Mutating a minibinder against a bacterial YhcG N-terminal domain-containing protein

The target, a bacterial YhcG N-terminal domain-containing protein, had this sequence: MDKRFIDIIQLIKYSRINAIKVVNTELINLYWNIGEHISKKIELAEWGDSVVSELAKYIQQNEPDIKGFSDKNLWRMKQFYEIYKGFPNLSTLLREIG

The starting design was this 70-residue minibinder: SVKELARRVAEKFGVEVEISDEDNPNTIYIFKAPADRPISLVGNTLVAYDPDEGVTKLYSLDEVEELLRQ

The site was mostly helical. The target presented a largely nonpolar face, including Leu27, Ile28, Tyr31, Phe80 and Tyr84, bordered by Lys67, Lys72 and Arg76. The binder met it with four strands and their loops. Nothing here was measured; every structure and effect is a prediction.

We began with E22D+V47I. The binder's Glu22, in a loop, hydrogen-bonded to the target's Ser70, and its Val47, on the third strand, lay against Phe80 and Tyr84. In summary, predicted binding moved neither up nor down, and the starting design remained the running best. Asp22 only grazed Ser70, while Ile47 also reached the target's Ile28 and Leu90. The binder's Val42 lost Phe80, so gains and losses may have cancelled.

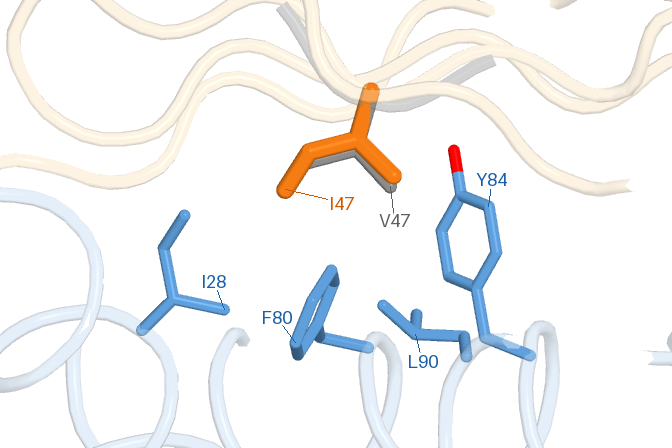
V47I beside the target's Ile28, Phe80, Tyr84 and Leu90, with the old side chain gray, the new one orange and target residues blue. The close-ups each come from a single predicted structure, whose polar contacts are dashed; the description keeps to bonds found in a majority of the models.

Next came I28M+P38Y. The binder's Ile28, on the first strand, rested on the target's Tyr31, Arg76 and Met77, and its loop residue Pro38 on Ile83, Tyr84 and Phe87. For predicted binding, the pair was highly detrimental. No reliable complex emerged, so either the flexible methionine or the bulky tyrosine could have been responsible.

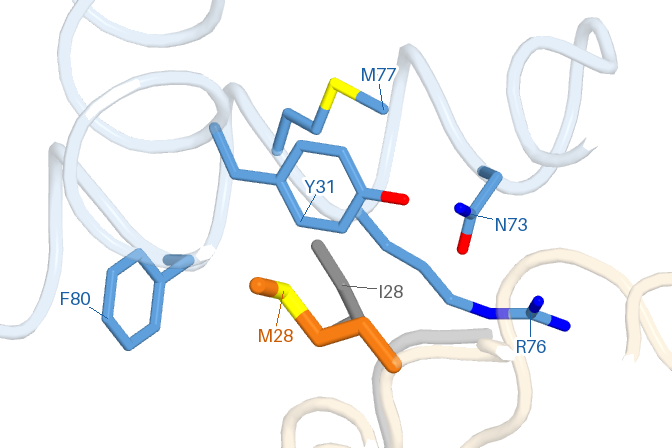
I28M laid onto the earlier pose, near the target's Tyr31, Asn73, Arg76, Met77 and Phe80.

E22A+P38S replaced the same proline, along with the glutamate that bonded to the target's Ser70. In our computational screen, this was predicted to weaken binding greatly. Again the binder could not be placed with confidence. Serine offers less nonpolar surface and rigidity than proline, a plausible cost, though alanine also gave up a hydrogen bond.

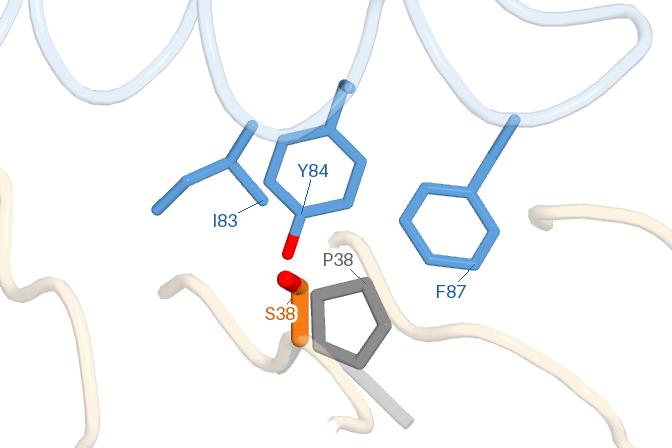
P38S laid onto the earlier pose, near the target's Ile83, Tyr84 and Phe87.

N24H changed the binder's Asn24, a loop residue that just brushed the target's Lys67 and Gly68. We logged predicted affinity as maintained. Histidine settled against both residues, but that extra contact apparently added little.

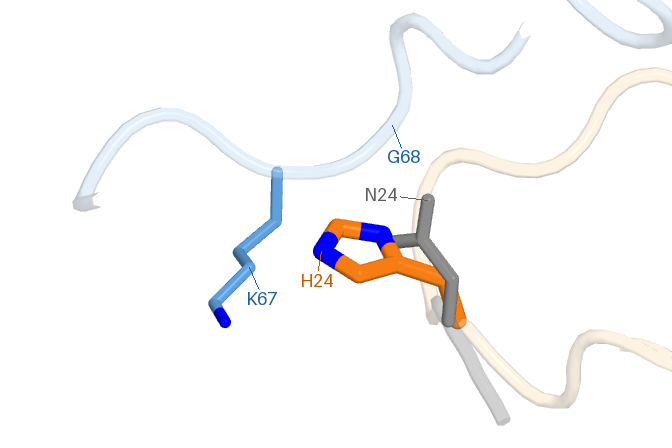
N24H beside the target's Lys67 and Gly68.

P38L+V47Y altered the binder's proline by the target's Ile83, Tyr84 and Phe87, and its valine over Phe80 and Tyr84. The predicted direction of binding was steeply downward. There was no trustworthy pose to inspect. Two larger side chains may have crowded Tyr84, but their effects could not be separated.

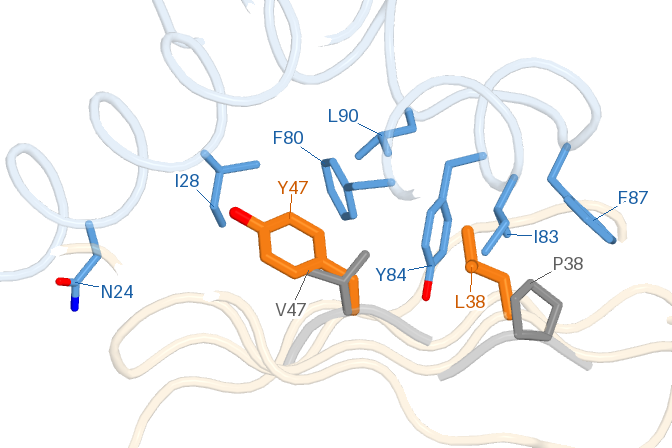
P38L+V47Y laid onto the earlier pose, near the target's Ile28, Phe80, Ile83, Tyr84, Phe87 and Leu90.

In N24F+A35Q, both original binder residues made only glancing contact, Asn24 with the target's Lys67 and Gly68, and Ala35 with Phe87. For modelled binding, the pair was neutral. Phenylalanine lay on Lys67 and Gly68, as histidine had, and glutamine stayed marginal. Simply putting a ring there seemed insufficient.

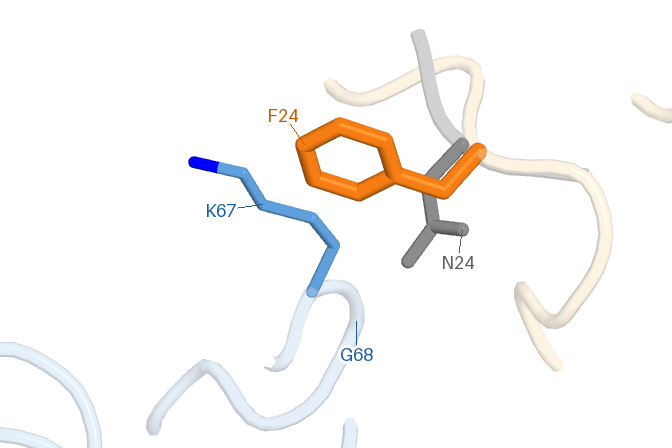
N24F beside the target's Lys67 and Gly68.

V47R changed only the binder's valine facing the target's Phe80 and Tyr84. It was predicted to weaken binding severely. No dependable pose was found, probably because burying a charge among nonpolar side chains is costly.

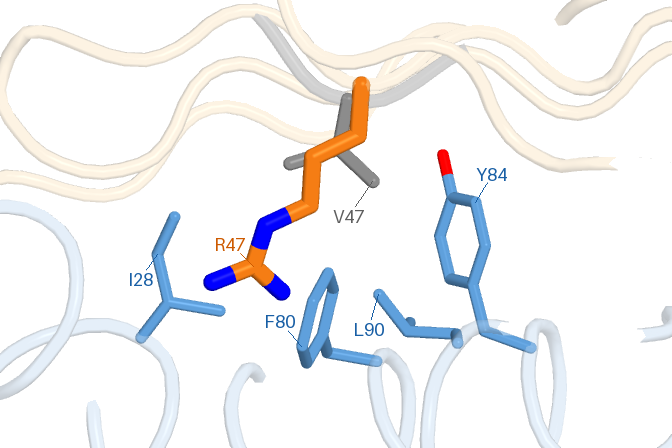
V47R laid onto the earlier pose, near the target's Ile28, Phe80, Tyr84 and Leu90.

Then came I30Q+V42L. The binder's Ile30, on the first strand, touched the target's Arg76, Gln79 and Phe80; its Val42, on the second, nestled among Leu27, Ile28, Tyr31 and Phe80. Predicted affinity worsened sharply, and the placement became uncertain. Added polarity at one position or added bulk at the other could have disturbed the packing around Phe80.

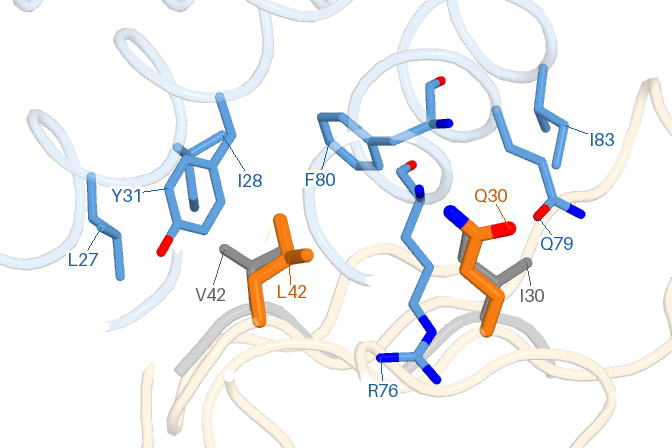
I30Q+V42L laid onto the earlier pose, near the target's Leu27, Ile28, Tyr31, Arg76, Gln79 and Phe80.

E18D+N24Y involved two binder loop residues: Glu18, with no consistent target contact, and Asn24, skimming Lys67 and Gly68. Predicted binding moved upward, and this variant became the running best. Asp18 formed salt bridges with the target's Lys72 and Arg76, plus a backbone hydrogen bond to Arg76, while Tyr24 lay against Lys67 and Gly68. The binder's Ser20 and Asn26 gained hydrogen bonds to Arg76 and Tyr31 respectively, although backbone bonds to Asn73 disappeared. The shorter acid may have positioned its charge better, but this variant could not apportion the credit.

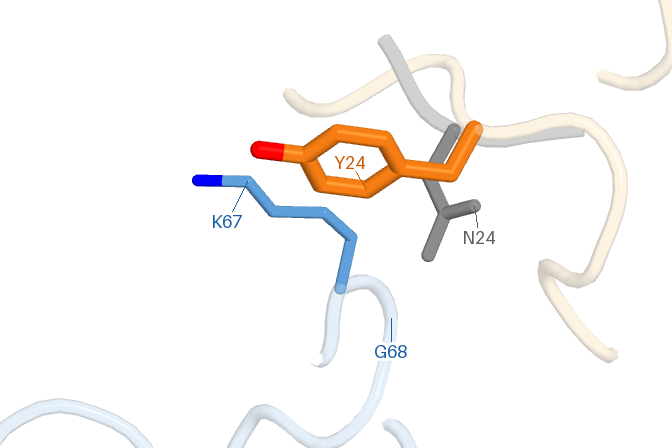
N24Y beside the target's Lys67 and Gly68.

On that new background, I30L replaced the binder's isoleucine against the target's Arg76, Gln79 and Phe80. For predicted binding, it was detrimental. Leucine kept those partners, but the binder's Ile28 lost the target's Met77. Branching close to the backbone, which suits strands, may have mattered here.

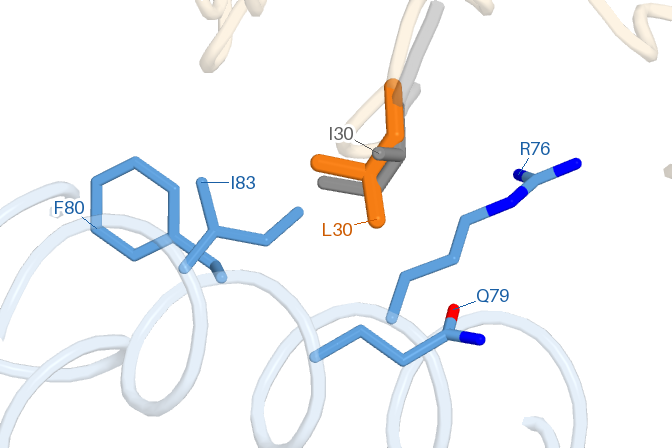
I30L beside the target's Arg76, Gln79, Phe80 and Ile83.

D18N+I28A changed the binder's aspartate paired with the target's Lys72 and Arg76, and its isoleucine, now touching Tyr31, Asn73, Arg76, Met77 and Phe80. The screen predicted much weaker binding. Asn18 held no lasting contact, Ala28 no longer reached Met77 or Phe80, and Ser20 let go of Arg76. Lost charge and lost packing could both have contributed.

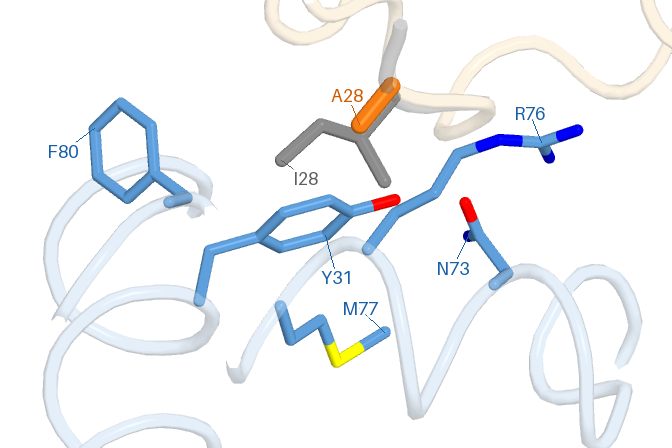
I28A beside the target's Tyr31, Asn73, Arg76, Met77 and Phe80.

D18H changed that salt-bridging aspartate alone. We logged a large fall in predicted affinity. Histidine scarcely reached the target's Arg76, the salt bridges vanished, and the binder's Ser20 and Ile28 lost their hydrogen bonds to Arg76. This suggested that Asp18 anchored the surrounding polar network.

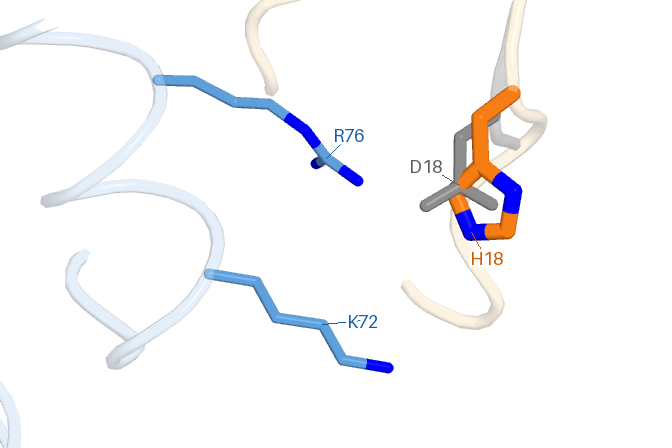
D18H beside the target's Lys72 and Arg76.

T56I took us to the binder's fourth strand, where Thr56 lay on the target's Tyr84 and Leu90 and hydrogen-bonded to the backbone of Pro88, with its own backbone bonded to Asn89. The predicted direction was upward, giving a new running best. Isoleucine gave up the Pro88 bond, kept the other contacts and added Phe87. The binder's Val47 also gained the target's Ile28, though Ile39 lost a backbone bond to Tyr84. These oily surroundings probably favored a hydrocarbon over a hydroxyl.

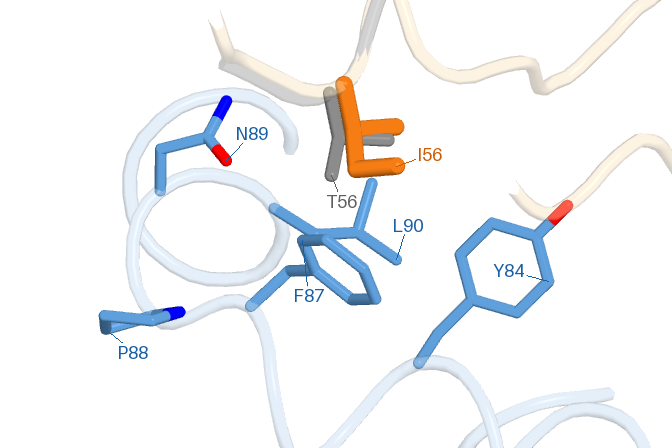
T56I beside the target's Tyr84, Phe87, Pro88, Asn89 and Leu90.

I39W enlarged a residue on the binder's second strand that now hardly met the target's Tyr84. For modelled binding, it was detrimental. Tryptophan touched Tyr84 just as faintly, so the contacts did not explain the loss.

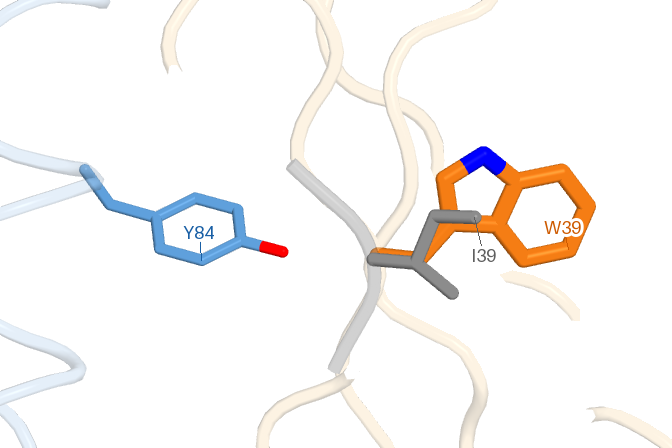
I39W beside the target's Tyr84.

Y24D replaced the binder's tyrosine on the target's Lys67 and Gly68. It was predicted to weaken binding. Aspartate made only slight contact there, and the binder's Asn26 lost Leu27 and its side-chain bond to Tyr31. New salt bridges from the binder's Asp21 to Lys72 and Arg76 did not compensate. Tyrosine may have steadied this loop, although other rings had brought no predicted gain in the starting design.

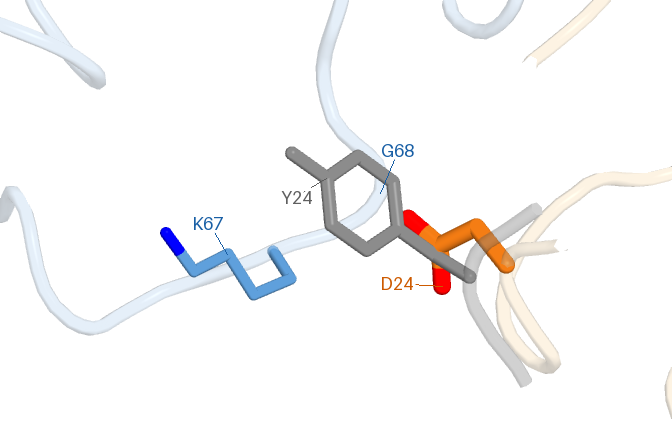
Y24D beside the target's Lys67 and Gly68.

G43W put a large side chain on a binder loop glycine that lightly touched the target's Leu27. Predicted affinity worsened. Tryptophan met the target's Asn24, Leu27 and Tyr31 and added hydrogen bonds, but the binder's Asp18 lost its salt bridge to Lys72, and Ser20 its bond to Arg76. The bulk may have shifted the binder at the expense of more valuable contacts.

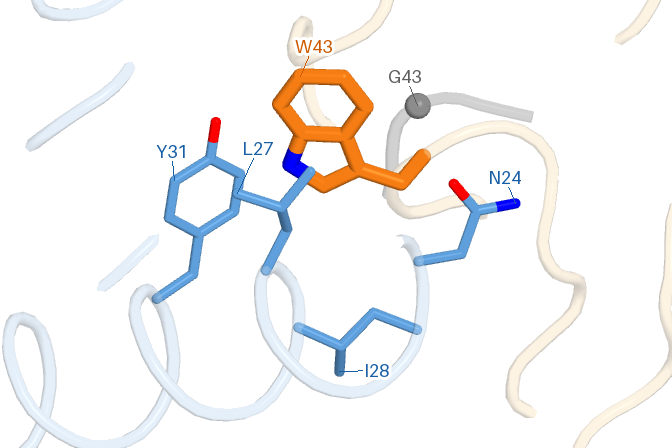
G43W beside the target's Asn24, Leu27, Ile28 and Tyr31.

E22L changed the binder's Glu22, by now only fleetingly in touch with the target's Ser70 and Asn73. Predicted binding went down. Leucine found no regular partner, and the binder's Ile28 slipped from Asn73 and Met77. Since aspartate had been tolerated earlier, this loop position may prefer a polar or acidic residue.

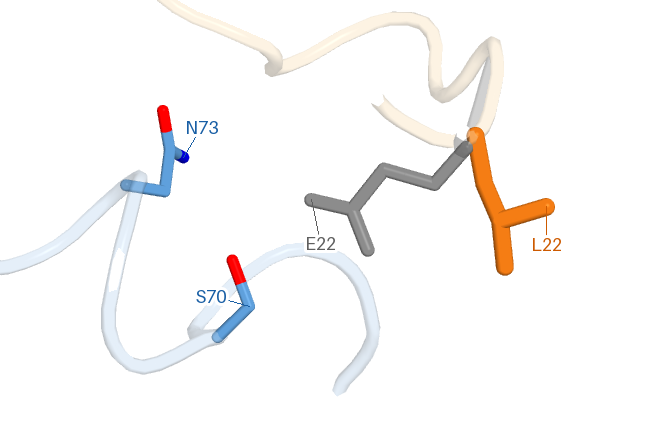
E22L beside the target's Ser70 and Asn73.

V47W returned to the binder's Val47, now against the target's Ile28, Phe80, Tyr84 and Leu90. For predicted binding, it was detrimental. Tryptophan extended to Leu94 and Ile97, but the binder's Ile28 and Ser40 lost Phe80, and its Val42 lost Leu27. The ring apparently pushed its neighbors off the surface.

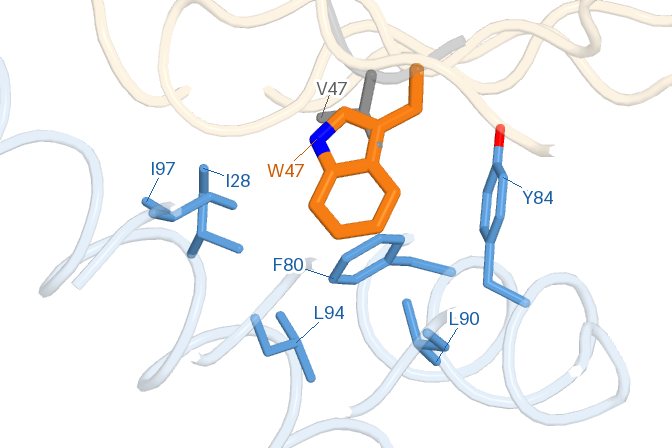
V47W beside the target's Ile28, Phe80, Tyr84, Leu90, Leu94 and Ile97.

Y29F+I56M altered the binder's Tyr29, on the first strand against the target's Arg76, and its Ile56, against Tyr84, Phe87 and Leu90. The screen predicted far weaker binding. Phe29 drew away from Arg76, as did Ser20. Met56 kept its nonpolar partners but lost the backbone bond to Asn89. The missing hydroxyl, the more flexible side chain, or both could have been the cause.

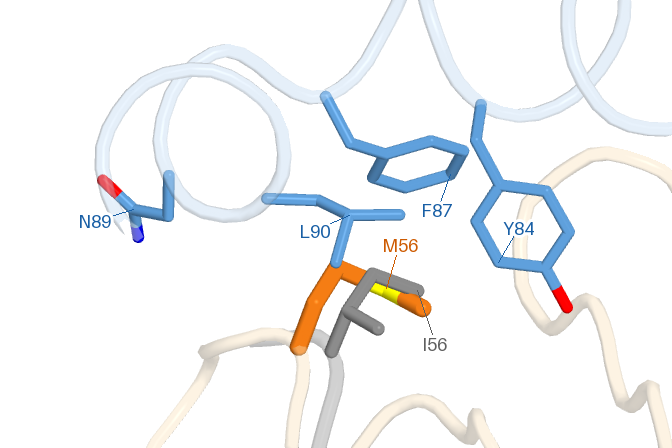
I56M beside the target's Tyr84, Phe87, Asn89 and Leu90.

The best design overall carried E18D+N24Y+T56I. It had a confidently modelled interface and was predicted to bind far better than the start.

Its sequence was: SVKELARRVAEKFGVEVDISDEDYPNTIYIFKAPADRPISLVGNTLVAYDPDEGVIKLYSLDEVEELLRQ

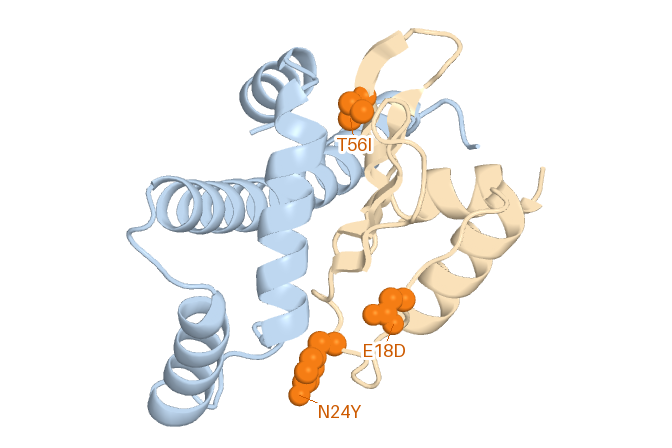
The final complex, with the target pale blue, the binder pale orange and the side chains that differ from the start as orange spheres.

So what did this target want? The predictions favored compact, branched, nonpolar side chains on the binder's strands: Ile28, Ile30, Val42 and Val47 around the target's Phe80, and Ile56 against Tyr84, Phe87 and Leu90. The binder's Ser40 hydrogen-bonded to Tyr84, with Pro38 packed alongside. Every variant replacing the binder's Ile28, Pro38 or Val42 fared much worse in the predictions, though always with a second mutation present.

At the polar edge, the predictions favored aspartate at binder position 18, facing the target's Lys72 and Arg76 with support from Ser20 and Tyr29, and tyrosine at position 24, over Lys67 and Gly68. They disfavored charge at position 47, leucine at 22 or 30, aspartate at 24, and tryptophan at 39, 43 or 47. Extra contacts were not enough when they came at the cost of the packing on Phe80 or the network around Arg76.